# Side-chain substitutions in a minibinder against a PEP-CTERM protein

A tyrosine on a β-strand, with a second in the adjoining loop, distinguishes the site considered here. The target is a PEP-CTERM protein-sorting domain-containing protein from Oxalobacteraceae, possibly represented by a single domain, and the binder is a helical protein of 89 residues. All structures are predicted, and every statement about binding rests on scoring their interfaces, not on experiment.

Target sequence: MNFKAIAVAAALLASAGAHADNYVVDLTGGPTNWTGGFTATHGAGNFTDTFTFTNFSGKGLAAGFAANYAYKGHDINFTSATLNGITLDLTNTGKESAVRFEDLAVNGPLTLIVSGVSIGSASYSGTLDLVAAPVPEPTTYGMMLGGMGLLAFVARRRKQG

Starting binder: DFIARFRERMAIRVIVPGEDPERILDRSADIAERRLRFARERGLPLTSDSLRDFFDEVEDEGEEVEPEVKNLVFNFFFGEGAADAEAAQ

A model of the two together, with the target as the first chain:
């Protein structure tokens, strides 16, 4: 018997309270600025969610924010979060829990892994934003401008409100 | 006016895959505007506690608020940039 295809389909149907889920998130926008949204819902217990972001692979700077809102004793406490293996900052306050990162250098496909504990049935939602690095031009001008462009994009993201 | 500000700010920050983003954003903007009205009519501060009171009343009256909508509304009032939005209102 071959059960591996069934597990993938179950992850895509994500209405069940599974302890481990796999999600595919299509990034939209481009060619420079990409964004994707996601959500996950869990019953009580430990969970690990894997978000694979598609439509972009390459160098860039990633930023993101995901949060759970505690409601009527339903809450999530995050225990670990990584983007491409890089540990992300976590906040757990009893009223809200969050995962946050800014100016995170990436190269290649993006994989976000989020683990935590759900108290009761709870969900969290968030976004990932990416500023792609310019492709170097064959000319000297293009190489210089490409580097400056990436720095300018990063600076603008910090000041946007 | 409020609806347009909500949609513009939230479209890039929180998007729910698998649903029509425009429908979810419109739904969330409506709920957020109703939350502001709820707090104003009762003289309540715009805190997470009064947000909870609002959701409790809406759902006690039989209206289900989707988890995604609750999270979008929460992120608008208390997520990144929330202090600017709260101060402006």
């Amino acid at each position: 018997m071959n059960f591996k295809a069934i597990a993938v389909a179950a992850a895509l149907l994500a209405s069940a309270g599974a302890h481990a889920d796999n999600y595919v998130v299509d990034l939209t926008g481009g060619p420079t600025n990409w964004t994707g949204g996601f959500t996950a819902t869990h019953g009580a217990g430990n969970f690990t969610d894997t978000f694979t972001f598609t439509n972009f692979s390459g160098k860039g700077l990633a930023a993101g924010f995901a949060a759970n809102y505690a409601y009527k004793g339903h809450d999530i406490n995050f225990t670990s979060a990584t983007l491409n293996g890089i540990t992300l900052d976590l906040t757990n306050t009893g009223k809200e829990s969050a995962v946050r990162f800014e100016d995170l250098a990436v190269n290649g496909p993006l994989t976000l892994i989020v683990s935590g504990v759900s108290i009761g049935s709870a969900s969290y939602s968030g976004t990932l934003d990416l500023v792609a690095a310019p492709v170097p031009e064959p000319t000297t001008y293009g190489m210089m401008l490409g580097g400056m462009g990436l720095l300018a994009f990063v600076a603008r993201r910090r000041k946007q409100g | 006016d409020f609806i347009a500000r909500f949609r513009e700010r939230m479209a890039i920050r929180v998007i729910v895959p698998g649903e029509d983003p425009e429908r979810i954003l419109d739904r969330s903007a409506d709920i957020a505007e109703r939350r502001l009205r709820f707090a104003r009519e009762r003289g309540l501060p715009l805190t997470s506690d009064s947000l909870r009171d609002f959701f409790d009343e809406v759902e006690d009256e039989g209206e289900e608020v989707e988890p995604e909508v609750k999270n979008l509304v929460f992120n608008f009032f208390f997520g990144e940039g929330a202090a600017d939005a709260e101060a402006a209102q």

These tyrosines, the target's Tyr69 and Tyr71, face the binder's third and fourth helices, with the target's Lys72, Lys95 and Glu96 nearby. Each candidate is compared with the parent sequence, the best design up to that point. Substitutions always refer to the binder.

## 1. p.Phe55Tyr

The first candidate adds a hydroxyl to Phe55, which lies in helix 3 against the target's Tyr69 and Tyr71. It ranks lower, with no reliably predicted binding mode. The hydroxyl may lack room or a hydrogen-bond partner between the rings.

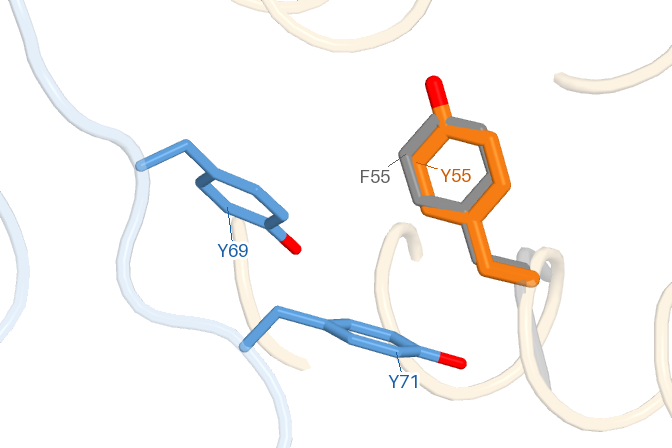
p.Phe55Tyr is overlaid on the parent pose beside Tyr69 and Tyr71, with the old side chain gray, the new one orange and target residues blue. Dashes in these pictures mark polar contacts in a single prediction; the text counts only contacts that most of the models share.

## 2. p.Glu59Arg and p.Phe74Val

Glu59 in helix 3 hydrogen-bonds to the target's Tyr71, while Phe74 in helix 4 rests on its Tyr69 and Glu96. With both replaced, computed binding goes down and the binder's placement becomes uncertain. The charge reversal, the smaller hydrophobic surface or both could be responsible.

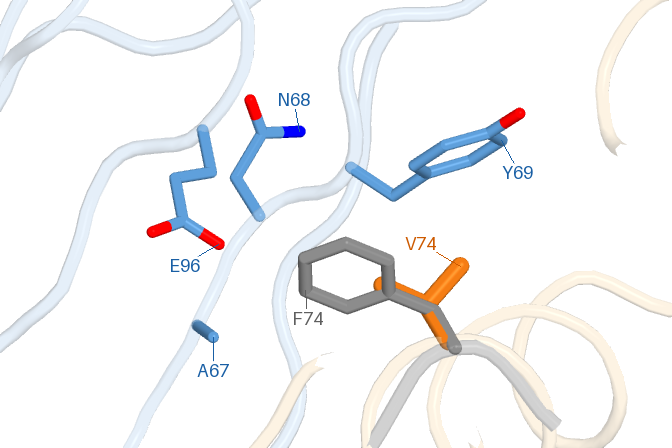
p.Phe74Val is overlaid on the parent pose near target Ala67, Asn68, Tyr69 and Glu96.

## 3. p.Phe55Ser

Here a small polar side chain replaces the ring that meets both target tyrosines. The candidate is inferior by the score, and its docking is unresolved. Serine probably leaves the tyrosines without their nonpolar partner.

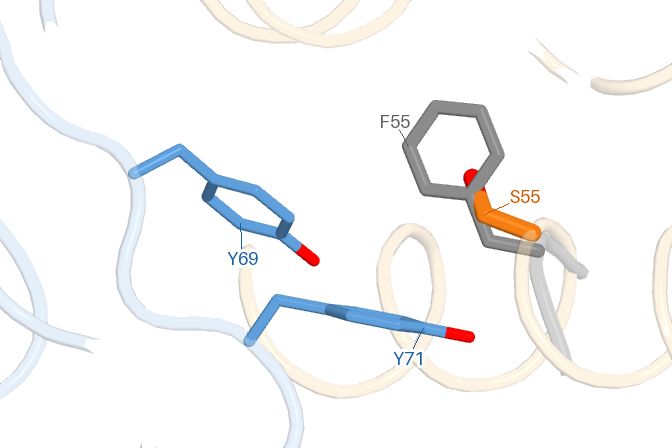
p.Phe55Ser is superimposed on the parent pose with target Tyr69 and Tyr71.

## 4. p.Arg52Tyr

Arg52, in helix 3, hydrogen-bonds through its backbone to the target's Tyr69 and also bonds to the backbone of target Ala70. Tyrosine here ranks lower and yields no dependable complex. A rigid ring presumably cannot reproduce arginine's flexible reach and multiple hydrogen-bond donors.

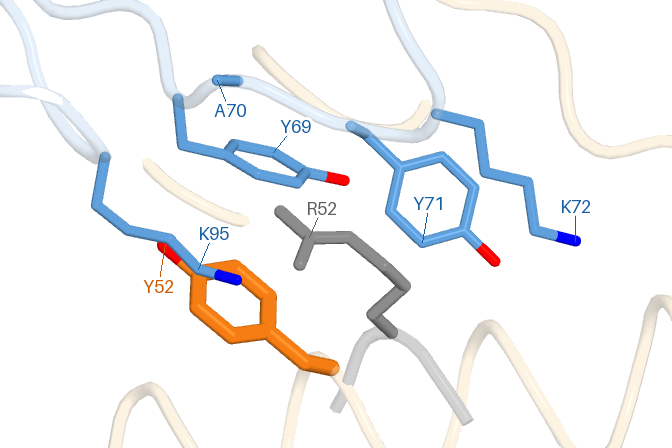
p.Arg52Tyr is shown with target Tyr69, Ala70, Tyr71, Lys72 and Lys95.

## 5. p.Arg13Ser and p.Ser48Val

Arg13 in helix 1 grazes the target's Gly126 and Thr127, and Ser48 in helix 3 just reaches its Tyr69. Computed binding goes down for the pair, leaving the orientation in doubt. Such light contacts do not explain the result, and neither substitution is tested alone.

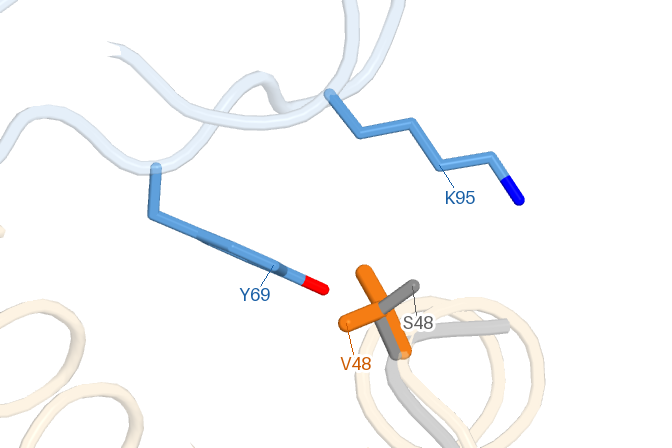
p.Ser48Val is overlaid on the parent pose near target Tyr69 and Lys95.

## 6. p.Phe55Trp

Tryptophan offers a larger aromatic surface where Phe55 meets the target's two tyrosines. This candidate ranks lower, without a settled binding mode. Since larger, smaller and hydroxylated replacements all lose ground, the space appears to suit phenylalanine's size and nonpolar character.

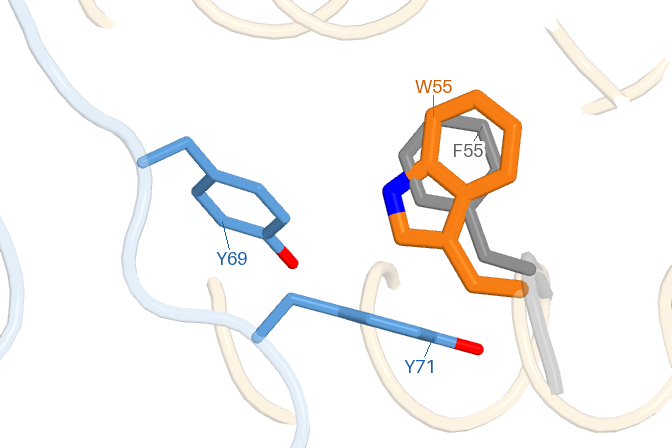
p.Phe55Trp is superimposed on the parent pose beside target Tyr69 and Tyr71.

## 7. p.Asn71Gly

The binder's Asn71, in helix 4, lightly touches two target strands, at Ala67 to Tyr69 and Ser123 to Ser125. By the score glycine is inferior, and the complex is poorly defined. It removes an amide within reach of both strands and may also loosen the helix.

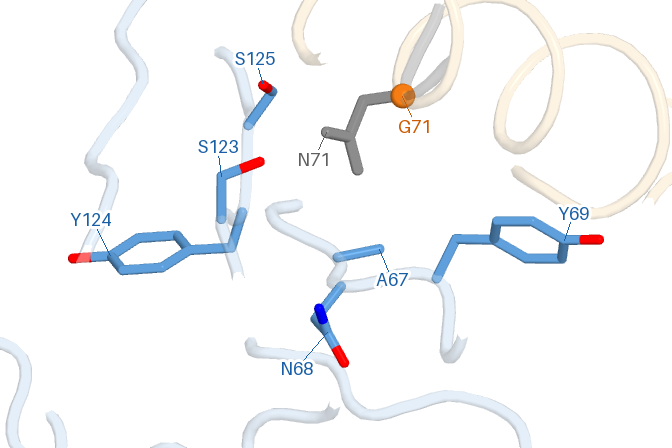
p.Asn71Gly is overlaid on the parent pose with target Ala67 to Tyr69 and Ser123 to Ser125.

## 8. p.Leu51Asn

Leu51 in helix 3 leans against the target's Tyr69. With asparagine in its place, computed binding goes down and no trustworthy arrangement emerges. A polar amide is likely a poorer neighbor for the ring, and asparagine also favors helices less than leucine does.

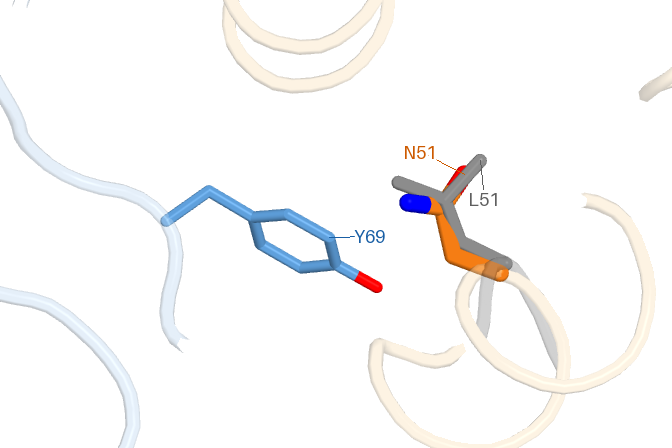
p.Leu51Asn is superimposed on the parent pose beside target Tyr69.

## 9. p.Phe78Lys

Phe78, in helix 4, has no persistent contact with the target. The lysine candidate ranks higher and becomes the parent sequence.

Lys78 forms a salt bridge with the target's Glu96. Elsewhere, the binder's Arg13 gains a backbone-to-backbone hydrogen bond with target Thr39, while binder Val16 and Pro17 settle against target Thr39 and Tyr23, respectively. The new charge pair plausibly helps seat the whole binder.

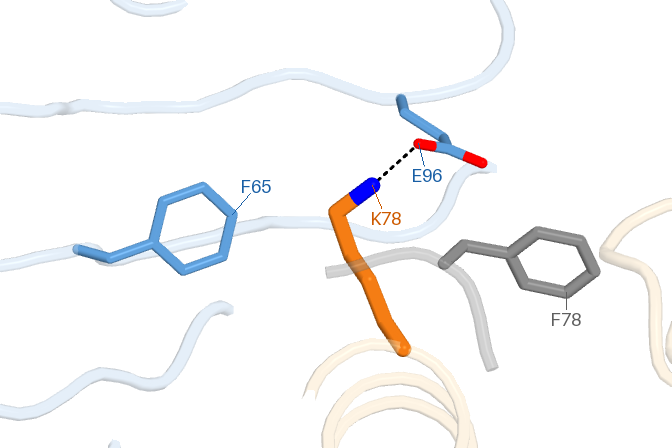
p.Phe78Lys is shown with target Phe65 and Glu96.

## 10. p.Asn71Gln

In the new parent sequence, Asn71 hydrogen-bonds to the backbone of the target's Ala67, Ser123 and Ser125 and to the Ser125 side chain, and lies against Ser123 and Tyr124. Lengthening it to glutamine sends computed binding sharply down, with no reliable placement. In this setting, the extra methylene probably moves the amide out of register with its partners.

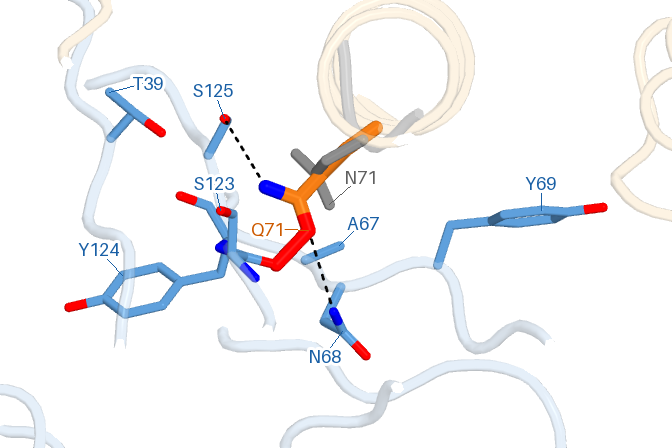
p.Asn71Gln is shown with target Thr39, Ala67 to Tyr69 and Ser123 to Ser125.

## 11. p.Asn71Asp

Aspartate keeps the shape of Asn71 but presents a carboxylate to the same two target strands. It ranks far lower, and the docking is ambiguous. The likely cost is losing a donor for backbone carbonyls while partly burying a negative charge.

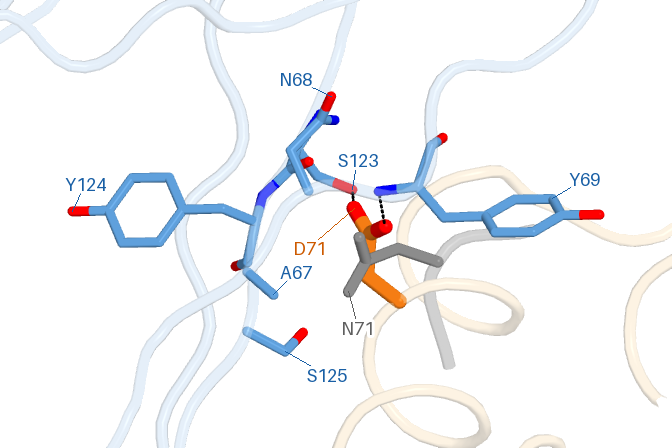
p.Asn71Asp is shown with target Ala67 to Tyr69 and Ser123 to Ser125.

## 12. p.Ile15Gln and p.Asn71Gln

Ile15 in helix 1 contacts the target's Val25 and Phe38, while Asn71 holds its hydrogen bonds across the two strands. The double glutamine candidate is far superior by the score, and both substitutions enter the parent sequence.

Gln15 only brushes the target's Asp26, Gly36 and Gly37. Gln71 lies against target Asn68, Tyr69 and Ser123 and hydrogen-bonds to the Tyr69 backbone. The binder's Lys78 now also touches Tyr69, whereas Leu51 leaves that residue, Arg52 loses its backbone bond to it, and Val16 leaves target Thr39.

Only p.Ile15Gln separates this candidate from the tenth, so it reverses the outcome when Gln71 is present, though it is never tested alone. Removing the branched isoleucine may allow a shift in seating that accommodates the longer amide.

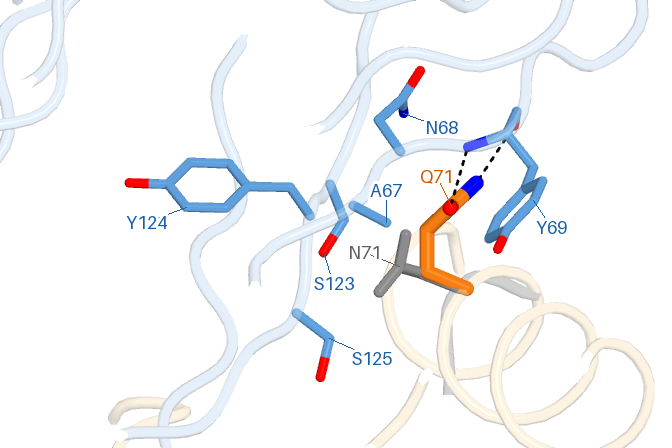
p.Asn71Gln is shown with target Ala67 to Tyr69 and Ser123 to Ser125.

## 13. p.Pro17Leu

Pro17, in the loop after helix 1, makes marginal contact with the target's Thr39. Computed binding goes up with leucine, which is carried forward. Leu17 rests against Thr39, and the binder's Gln15 gains contact with target Val25. The longer side chain probably covers more of the threonine, and a freer backbone may let the loop settle.

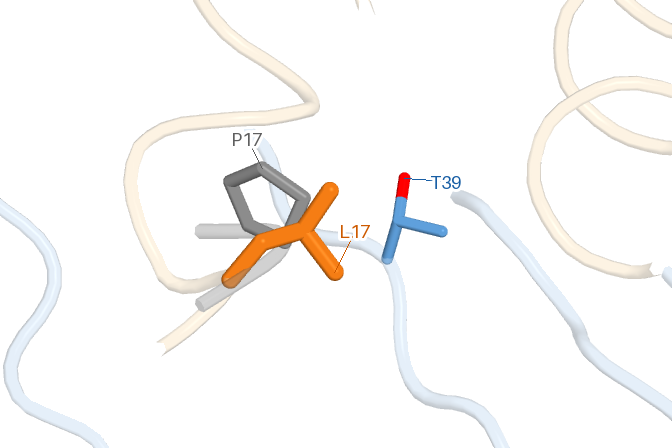
p.Pro17Leu is shown beside target Thr39.

## 14. p.Ile12Pro

Ile12 in helix 1 covers the target's Thr35, Gly36 and Gly37, where the glycines leave the strand open to close approach. Proline ranks far lower and gives no credible complex. It offers less nonpolar surface and, lacking a backbone NH, may distort the helix.

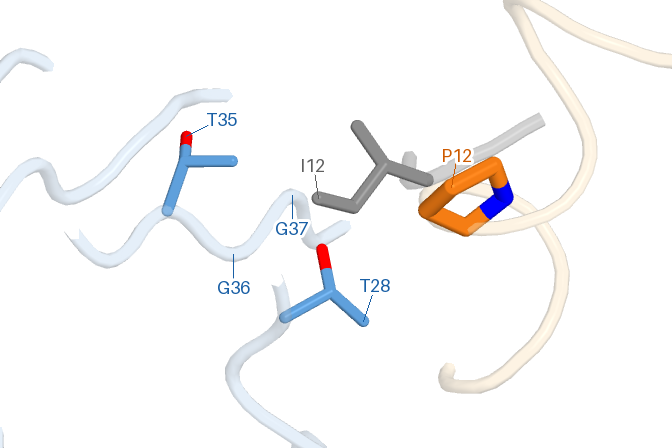
p.Ile12Pro is shown with target Thr28, Thr35, Gly36 and Gly37.

## 15. p.Arg52Met

Arg52 now hydrogen-bonds to the backbone of the target's Ala70 and Lys95 and lies along its Tyr71. Methionine is far inferior by the score, with the binder's position undetermined. It retains a flexible chain but lacks the guanidinium group, which suggests, as tyrosine does, that arginine's hydrogen bonds matter.

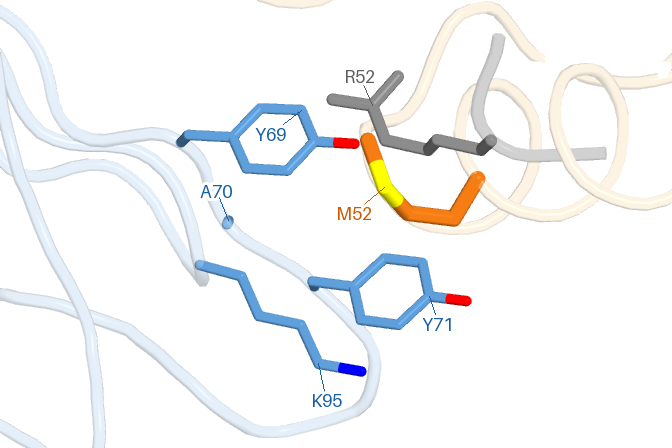
p.Arg52Met is shown with target Tyr69, Ala70, Tyr71 and Lys95.

## The resulting design and the target's preferences

The best design is candidate 13, which carries p.Ile15Gln, p.Pro17Leu, p.Asn71Gln and p.Phe78Lys. It ranks far higher than the starting binder, and its interface is predicted with confidence.

Final binder: DFIARFRERMAIRVQVLGEDPERILDRSADIAERRLRFARERGLPLTSDSLRDFFDEVEDEGEEVEPEVKQLVFNFFKGEGAADAEAAQ

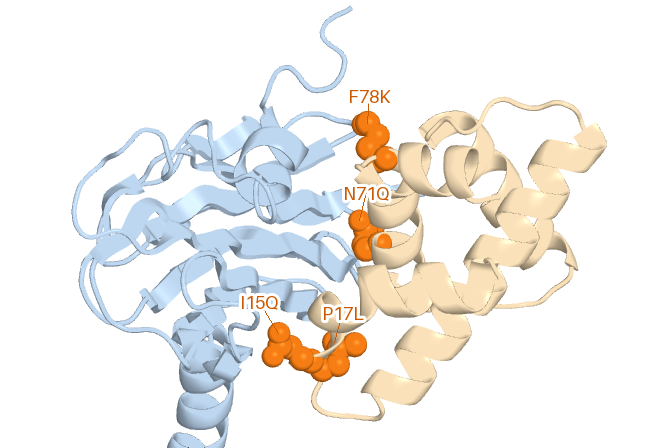
The final complex shows the target in pale blue and the binder in pale orange, with side chains that differ from the start as orange spheres.

Around the target's tyrosines, the predictions favor phenylalanine at binder position 55 against Tyr71 and arginine at 52 to bond with the nearby backbone. Binder Phe74 covers Tyr69, although its contribution is not isolated. Complementary charges border this patch: Lys78 pairs with target Glu96, while the untested Asp49 and Asp56 pair with target Lys95 and Lys72.

Along the target's strands, the predictions favor a neutral amide at binder position 71, either asparagine alongside Ile15 or, better, glutamine alongside Gln15. They also favor nonpolar side chains at 12, over target Thr35 to Gly37, and at 17, against target Thr39, whose backbone bonds to binder Arg13.

The predictions disfavor resizing Phe55 or making it polar, replacing Arg52 with tyrosine or methionine, and placing proline at 12 or asparagine at 51. At position 71, they weigh against glycine, aspartate, and glutamine without the accompanying substitution at 15.